User: The target is a helix-turn-helix domain-containing protein from Actinomycetes.

Target sequence: MATNSSGDISEAKFLTVAEVAAMMRVSKMTVYRLVHNGDLAAVRVGRSFRVREEDANDYIRKSFYNAG

Starting antibody Fv, numbered sequentially along each chain: VH: QVQLQQSGPRLVRPSQTLSLTCAISGDSISSPGIFWSWIRQSPSRGLEWLGRTFPFNPGDNDYAVSVKSRITVNPDTSRNQFTLQLNSVTPEDTALYYCARESGLGKSDYFAFDYWGQGTLVTVSS VL: QSALTQPASVSGSPGQSITISCTGTSSDVGNLDGLSWYQQHPDKAPKVLLYEVSKRPSGVSSRFSGSKSGNTASLTISGLQAEDQADYHCSSEGSNDTLVFGGGTKLTVL

In silico complex, binder last:
Amino acid sequence: MATNSSGDISEAKFLTVAEVAAMMRVSKMTVYRLVHNGDLAAVRVGRSFRVREEDANDYIRKSFYNAG
Amino acid sequence: QVQLQQSGPRLVRPSQTLSLTCAISGDSISSPGIFWSWIRQSPSRGLEWLGRTFPFNPGDNDYAVSVKSRITVNPDTSRNQFTLQLNSVTPEDTALYYCARESGLGKSDYFAFDYWGQGTLVTVSS
Amino acid sequence: QSALTQPASVSGSPGQSITISCTGTSSDVGNLDGLSWYQQHPDKAPKVLLYEVSKRPSGVSSRFSGSKSGNTASLTISGLQAEDQADYHCSSEGSNDTLVFGGGTKLTVL
């Protein structure tokens, strides 16, 4: 079985939409737009969305390179 | 081509619940990057934003502090409309109520109200 | 007593330029980078004039311009026309994803 270099899946960090917005310094409306457009991966947990911290960081890195 | 058509009673007694409906045509309530708000206007307070719904996640709706304990905005995707419920009204809630579409007018992080309903004057009195 | 303060009224003559101010009076409104302006004629719903301080939606005349300095945003209407007589409202983000409107300014054209 391939090893998980960052730990097992139970250690993945999930952020709320509000936490992602704070991390990216944008509004919740912008985060919902990104999730809805598929630009930012998210999972639905009940009546809310969660975003893997890694996916939020990947989005930020992509935005940095594309802006340059 | 986007039109917001409001409906609901114009007279509400104190302590009752004010309920208004905003029906959307020319757009979908679930359109990506579009959000839906209620705003009211009175001579003494001017325009006052009341709240917005995130139709994909209504549990995360935003509400103005002044009404937060009494307000609910409910999206209804099957009817392409959204509602305002304001509980325990007083004469201070007398106002002209608008629904509005909140849209990013580009890819910026900033949003504005680009379409508004026709307005519903609601009087709260005995 | 909004967190955004506008003068109650301004006036001007046709052809003049006028400026309407919108000043943040609370830390809750932040830096006004997302400030919008709305025009409202009597018995009509507001209509967006400017967003993001100075950007004009399609169909809005270039006679309307916006700027900000510090905690004050300004709407300037050049070449004033009779049809510009209306109420003008500013709007900006408040704290905790809320939204705030200014108190409104009535513009009278001679």

Model: All structures and outcomes here are predictions from a model, and none has been checked by experiment.

User: With H: and L: marking the antibody's heavy and light chains, and target residues unprefixed, what does H:F54H + H:D109S do?

Model: H:F54 rests against K28, M29 and Y32, while H:D109 touches V26 and hydrogen-bonds to S27 and T30. Predicted binding is essentially unchanged, so the start remains the working design. The antibody shifts, and new hydrogen bonds from H:H54 to Y32 and between the H:F56 and S48 backbones may offset those lost.

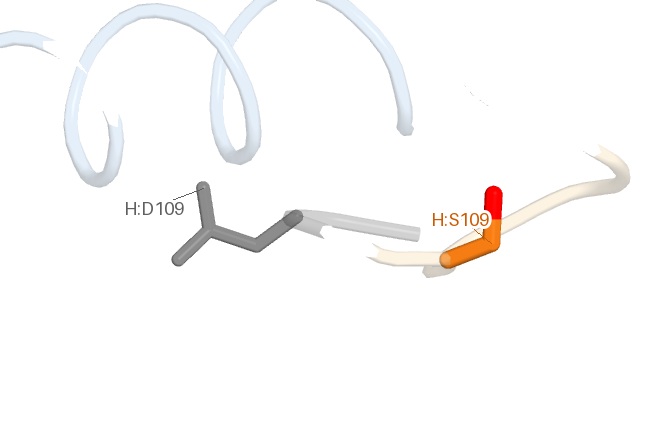
H:D109S with the old binder overlaid on the new pose, old side chain gray and new orange; target residues, elsewhere blue, are too distant to draw. Only one of the repeated predictions is pictured each time, with dashes for its possible hydrogen bonds; the text goes by what most predictions agree on, which may be fewer bonds.

User: What about H:R52G + H:D60E?

Model: H:R52 contacts M29, and H:D60 forms a salt bridge with K28 and a hydrogen bond to Y32. This design is predicted to bind more weakly. Its pose is uncertain, but glutamate may be too long for the site, or glycine may remove useful support.

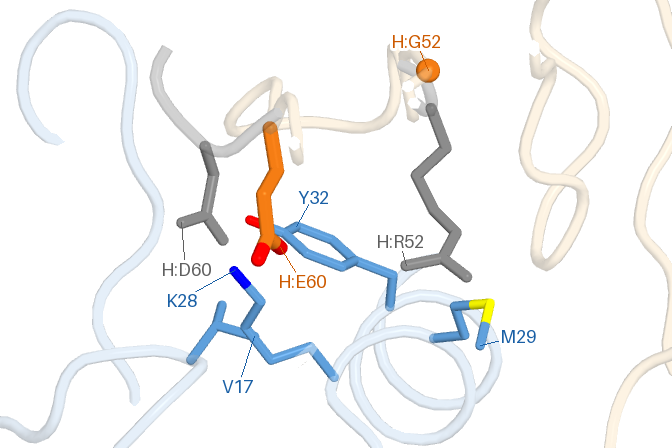
H:R52G + H:D60E overlaid on the earlier pose, with V17, K28, M29 and Y32.

User: And H:D60S + H:G106N?

Model: H:D60 holds K28 and Y32, whereas H:G106 only grazes R33. The pair is predicted to diminish binding. No reliable pose emerges; losing the charge beside K28 is a plausible cause, though neither substitution is isolated.

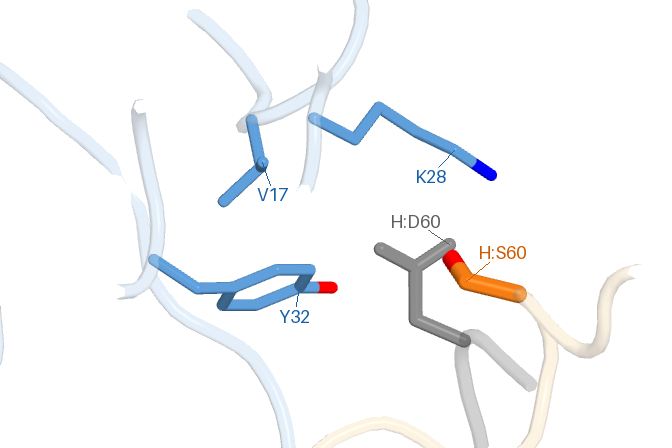
H:D60S with V17, K28 and Y32.

User: How does H:N57D fare?

Model: H:N57 hydrogen-bonds to Y32 and lies against it and S48. The variant is predicted to bind more tightly and becomes the working design. Aspartate keeps the Y32 interactions and drops S48, which hardly explains the gain. Its charge may suit a surface bearing R44 and R47.

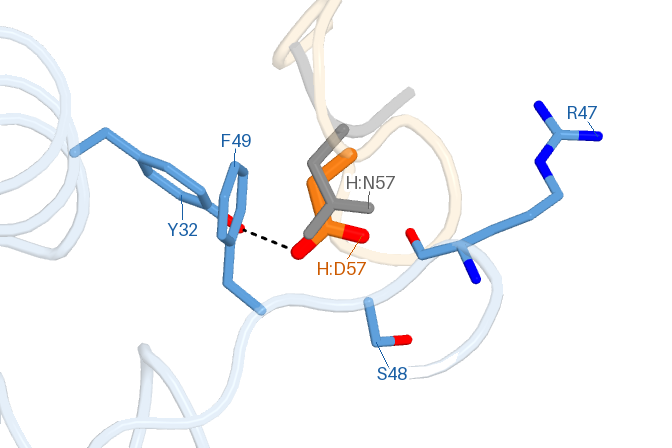
H:N57D with Y32, R47, S48 and F49.

User: What happens on adding H:D109Y + H:F111Q?

Model: H:D109 bonds to S27 and T30, and H:F111 sits on M29. Binding is predicted to weaken. In a shifted pose, tyrosine reaches R33, N37 and D39 and glutamine stays on M29, but the salt bridge between H:D60 and K28 breaks. That loss, or a polar amide against methionine, could be responsible.

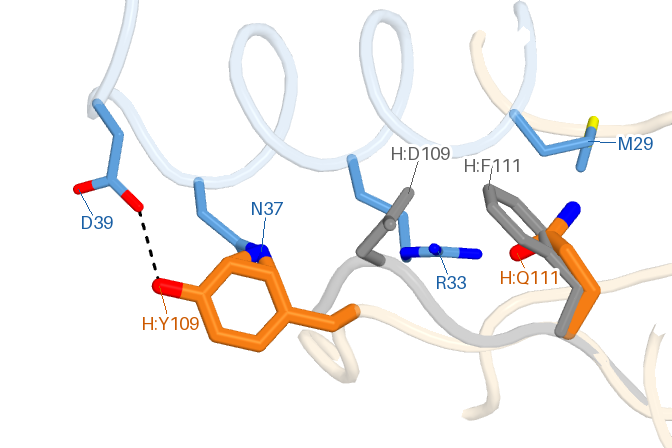
H:D109Y + H:F111Q with M29, R33, N37 and D39, the old binder overlaid on the new pose.

User: What about H:F54L + H:F56S?

Model: H:F54 covers K28, M29 and Y32; H:F56 contacts H36 and F49, and its backbone bonds to R44. Together the substitutions are predicted to diminish binding. The new contacts cannot be placed reliably, but removing two rings probably costs nonpolar packing.

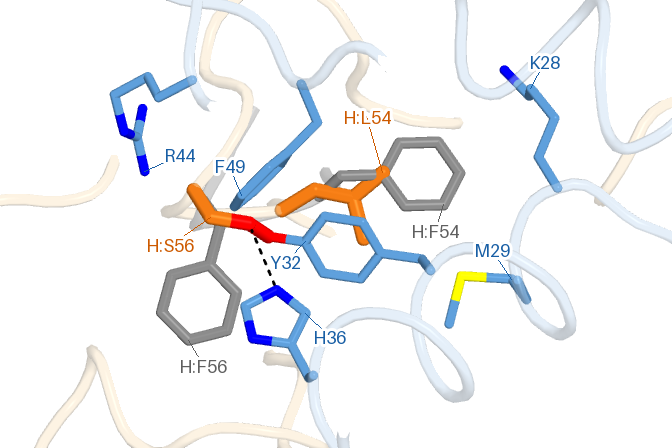
H:F54L + H:F56S with K28, M29, Y32, H36, R44 and F49.

User: And H:D60I alone?

Model: H:D60 still pairs with K28 and bonds to Y32. With isoleucine, the antibody is predicted to bind more weakly. There is no dependable pose, but a hydrocarbon side chain can supply neither interaction. Alongside the glutamate and serine designs, this suggests a preference for a short acid.

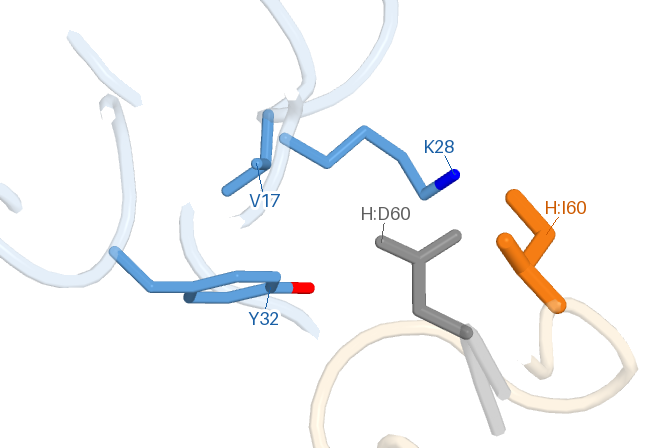
H:D60I with V17, K28 and Y32.

User: What does H:K107Q + H:F111V do?

Model: H:K107 just brushes R33, while H:F111 leans on M29. The prediction is weaker binding. The geometry is unresolved, though valine may be too small to replace the ring against methionine.

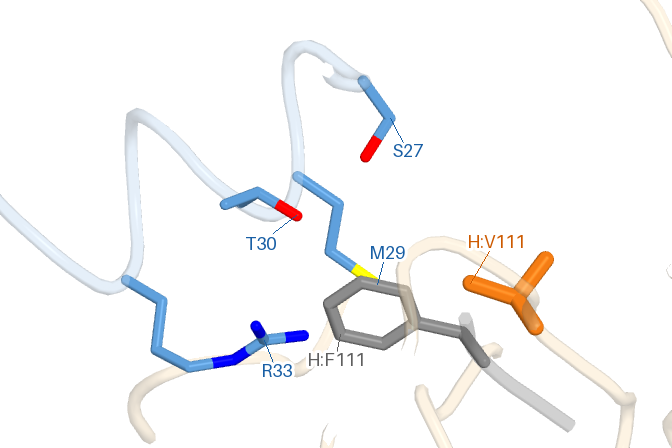
H:F111V with S27, M29, T30 and R33.

User: How about H:G33F + H:F111Y?

Model: H:G33 scarcely reaches R33 and H36, and H:F111 contacts M29. This design is predicted to bind far more tightly, and both substitutions join the working design. H:F33 nestles against Y32, V35, H36 and F49, while H:Y111 keeps M29 and adds R33. Covering a largely nonpolar patch where glycine offers no side chain probably helps, although the substitutions' shares cannot be separated here.

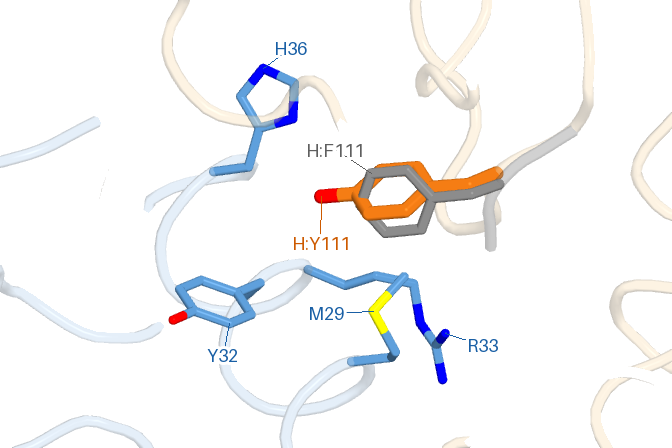
H:F111Y with M29, Y32, R33 and H36, the old binder overlaid on the new pose.

User: What follows from H:D57L + H:Y110R?

Model: H:D57 now contacts Y32 and F49, hydrogen-bonding to the former and to the latter's backbone; H:Y110 lies against R33. The pair is predicted to diminish binding sharply. Leucine touches only S48, and arginine puts a positive charge beside R33. Lost hydrogen bonds and repulsion likely both contribute.

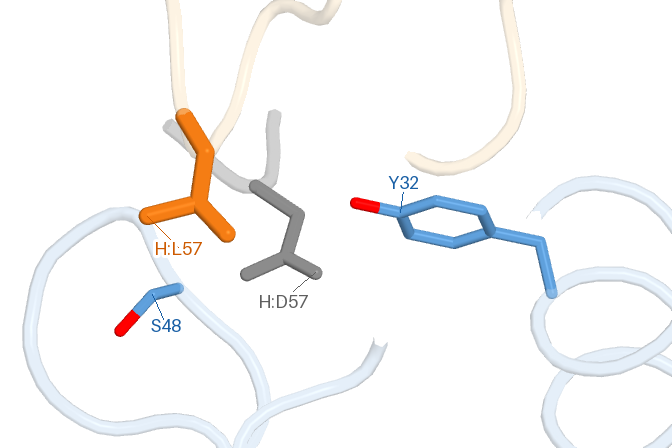
H:D57L with Y32 and S48, the old binder overlaid on the new pose.

User: And H:D57I + H:E102I?

Model: H:D57 makes those same two hydrogen bonds, whereas H:E102 has only marginal contact with M29. Much weaker binding is predicted. H:I57 retains just the packing against F49, and H:I102 remains peripheral, so the missing polar bonds are the likelier cause.

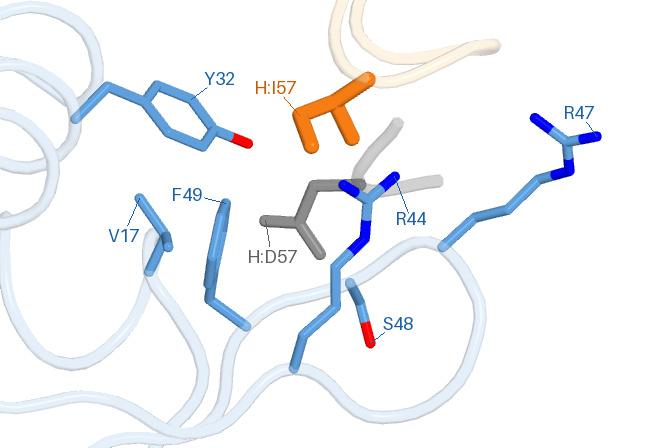
H:D57I with Y32, R44, R47, S48 and F49.

User: What about H:R52Q + H:F54I?

Model: H:R52 touches M29, and H:F54 now touches only Y32. The variant is predicted to bind about as tightly and is not carried forward. Glutamine largely leaves M29, while isoleucine maintains contact with Y32. Neither original side chain appears essential in this setting.

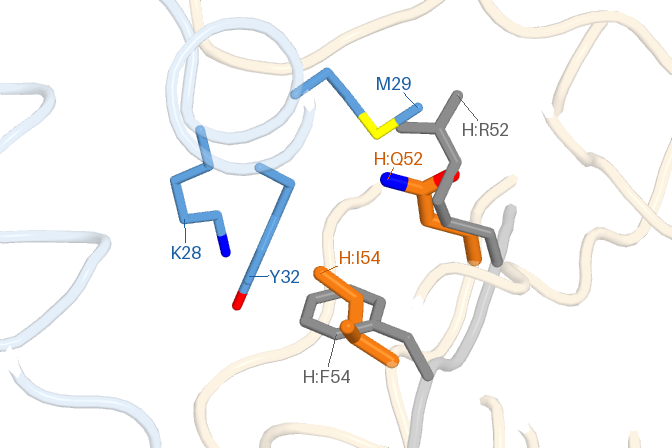
H:R52Q + H:F54I with K28, M29 and Y32.

User: How does H:F54H + H:F56H compare?

Model: Both phenylalanines contact Y32, and H:F56 also meets F49 and bonds through its backbone to R44. The histidines are predicted to diminish binding. They preserve the ring contacts and H:H54 bonds to Y32, but the backbone bond moves to S48, H:F33 loses Y32, and H:D57 no longer packs against F49. Since H:F54H appears earlier in a neutral pair, the more polar ring at H:56 is the stronger suspect.

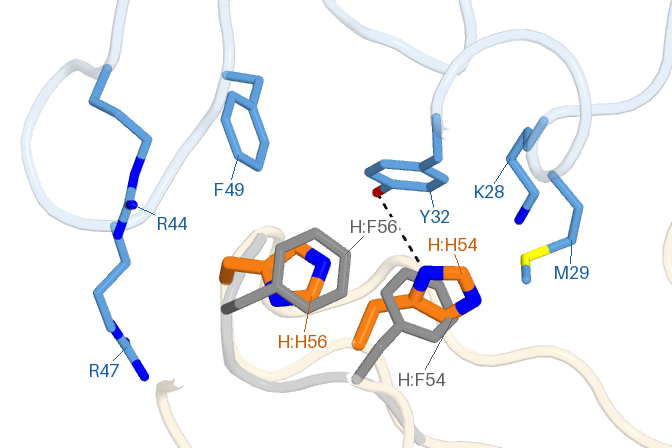
H:F54H + H:F56H with K28, M29, Y32, R44, R47 and F49.

User: What does H:D109Y + H:Y110D do?

Model: H:D109 now bonds to N37 and, through its backbone, to R33, on which H:Y110 rests. The swap is predicted to boost binding and enters the working design. H:Y109 lies against H36 and N37, and H:D110 forms a salt bridge with R33. The acid seems better placed at H:110, consistent with the weaker prediction for the pair placing arginine there. H:D109Y also occurs in a losing pair, so its value may depend on its neighbors.

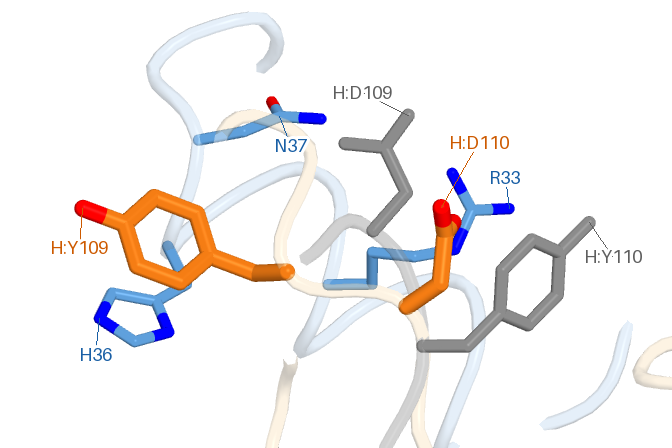
H:D109Y + H:Y110D with R33, H36 and N37.

User: And H:D57K?

Model: H:D57 hydrogen-bonds to Y32 and the F49 backbone. With lysine, the design is predicted to bind far more weakly. No trustworthy pose results, but a long cation near R44 and R47 is probably a poor replacement for a compact hydrogen-bond acceptor.

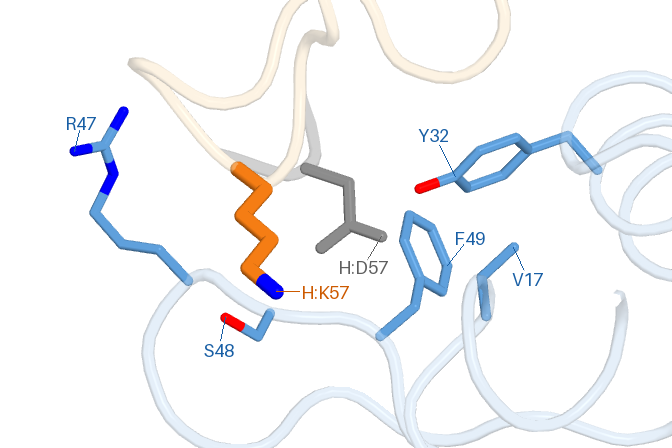
H:D57K overlaid on the earlier pose, with V17, Y32, R47, S48 and F49.

User: What about L:E93Y?

Model: L:E93 hydrogen-bonds to S27. The substitution is predicted to diminish binding. Tyrosine lies against M29 instead, and L:D97 also loses contact with S27. The added packing apparently fails to repay the lost polar interaction.

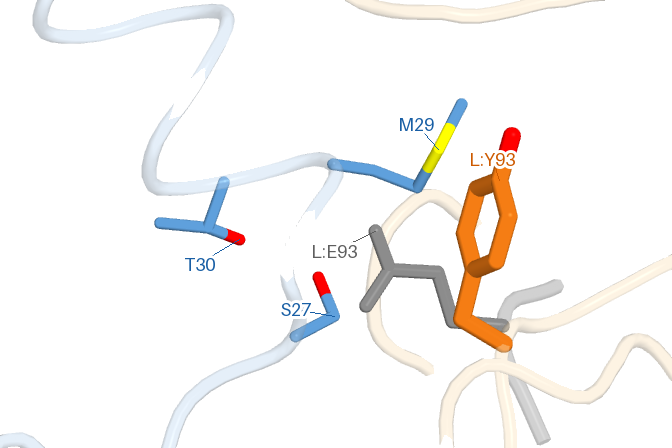
L:E93Y with S27, M29 and T30.

User: How does H:F33M fare?

Model: H:F33 spans Y32, V35, H36 and F49. Methionine is predicted to diminish binding greatly. It reaches all of these except V35, and H:Y109 comes away from H36 and N37. This single substitution supports a major role for phenylalanine, whose broad, rigid ring probably fills the patch better than a flexible chain.

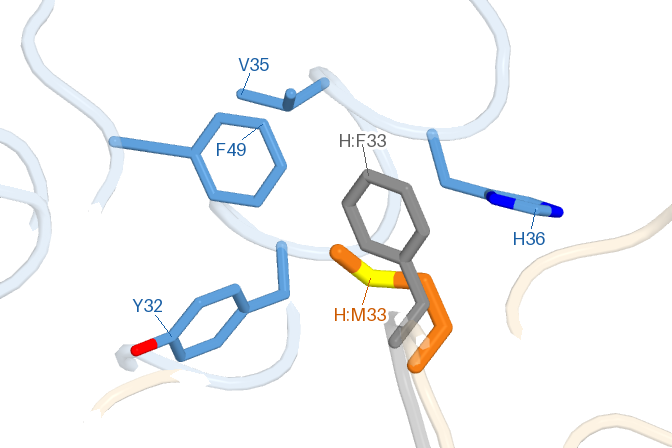
H:F33M with Y32, V35, H36 and F49.

User: And H:F56D + H:Y109D?

Model: H:F56 contacts Y32, F49 and R44, while H:Y109 covers H36 and N37. This design is predicted to bind more weakly. H:D56 keeps only F49, H:D109 merely skims R33 and N37, and H:D57 loses its packing and its bond to the F49 backbone. Removing two rings likely costs contact, and adjacent acids may unsettle the loop around H:57.

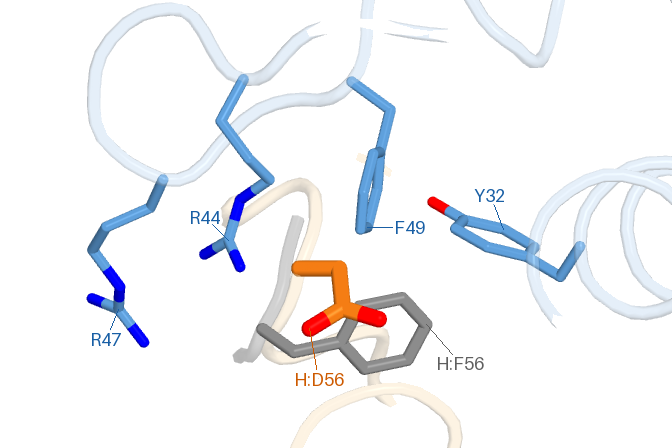
H:F56D with Y32, R44, R47 and F49.

User: Which design ranks highest overall?

Model: The one carrying H:G33F + H:N57D + H:D109Y + H:Y110D + H:F111Y, which is predicted to bind far more tightly than the start, with a confidently modelled interface.

Its sequence: VH: QVQLQQSGPRLVRPSQTLSLTCAISGDSISSPFIFWSWIRQSPSRGLEWLGRTFPFDPGDNDYAVSVKSRITVNPDTSRNQFTLQLNSVTPEDTALYYCARESGLGKSYDYAFDYWGQGTLVTVSS VL: QSALTQPASVSGSPGQSITISCTGTSSDVGNLDGLSWYQQHPDKAPKVLLYEVSKRPSGVSSRFSGSKSGNTASLTISGLQAEDQADYHCSSEGSNDTLVFGGGTKLTVL

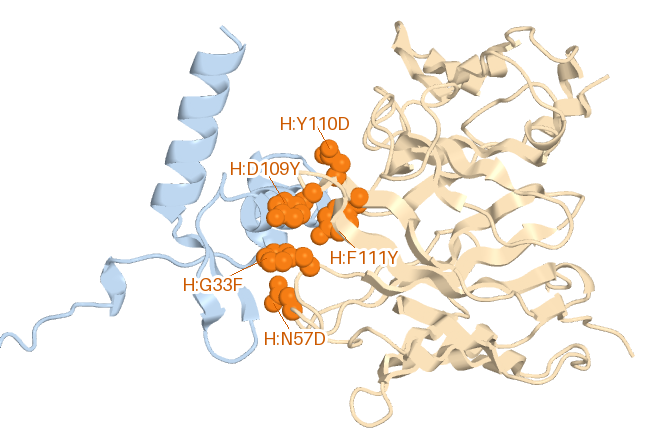
The whole complex, with the target pale blue, the antibody pale orange and side chains that differ from the start as orange spheres.

User: What does this target want from a binder?

Model: The predictions favor aromatic packing surrounded by well-placed acids. The strongest evidence is for phenylalanine at H:33, covering Y32, V35, H36 and F49, and aspartate at H:57, bonding to Y32 and the F49 backbone. Single substitutions also support glutamate at L:93 beside S27 and aspartate at H:60, although in the best design K28 pairs with H:D62 and L:D97 instead.

Paired substitutions suggest, less firmly, phenylalanine at H:56 against Y32 and F49, an aromatic ring at H:111 over M29, and tyrosine at H:109 together with aspartate at H:110 facing R33. H:52 and H:54 appear more tolerant. The predictions argue against hydrophobic or positive side chains at H:57, positive charge beside R33, and smaller or more flexible replacements for the rings at H:33, H:56 and H:111.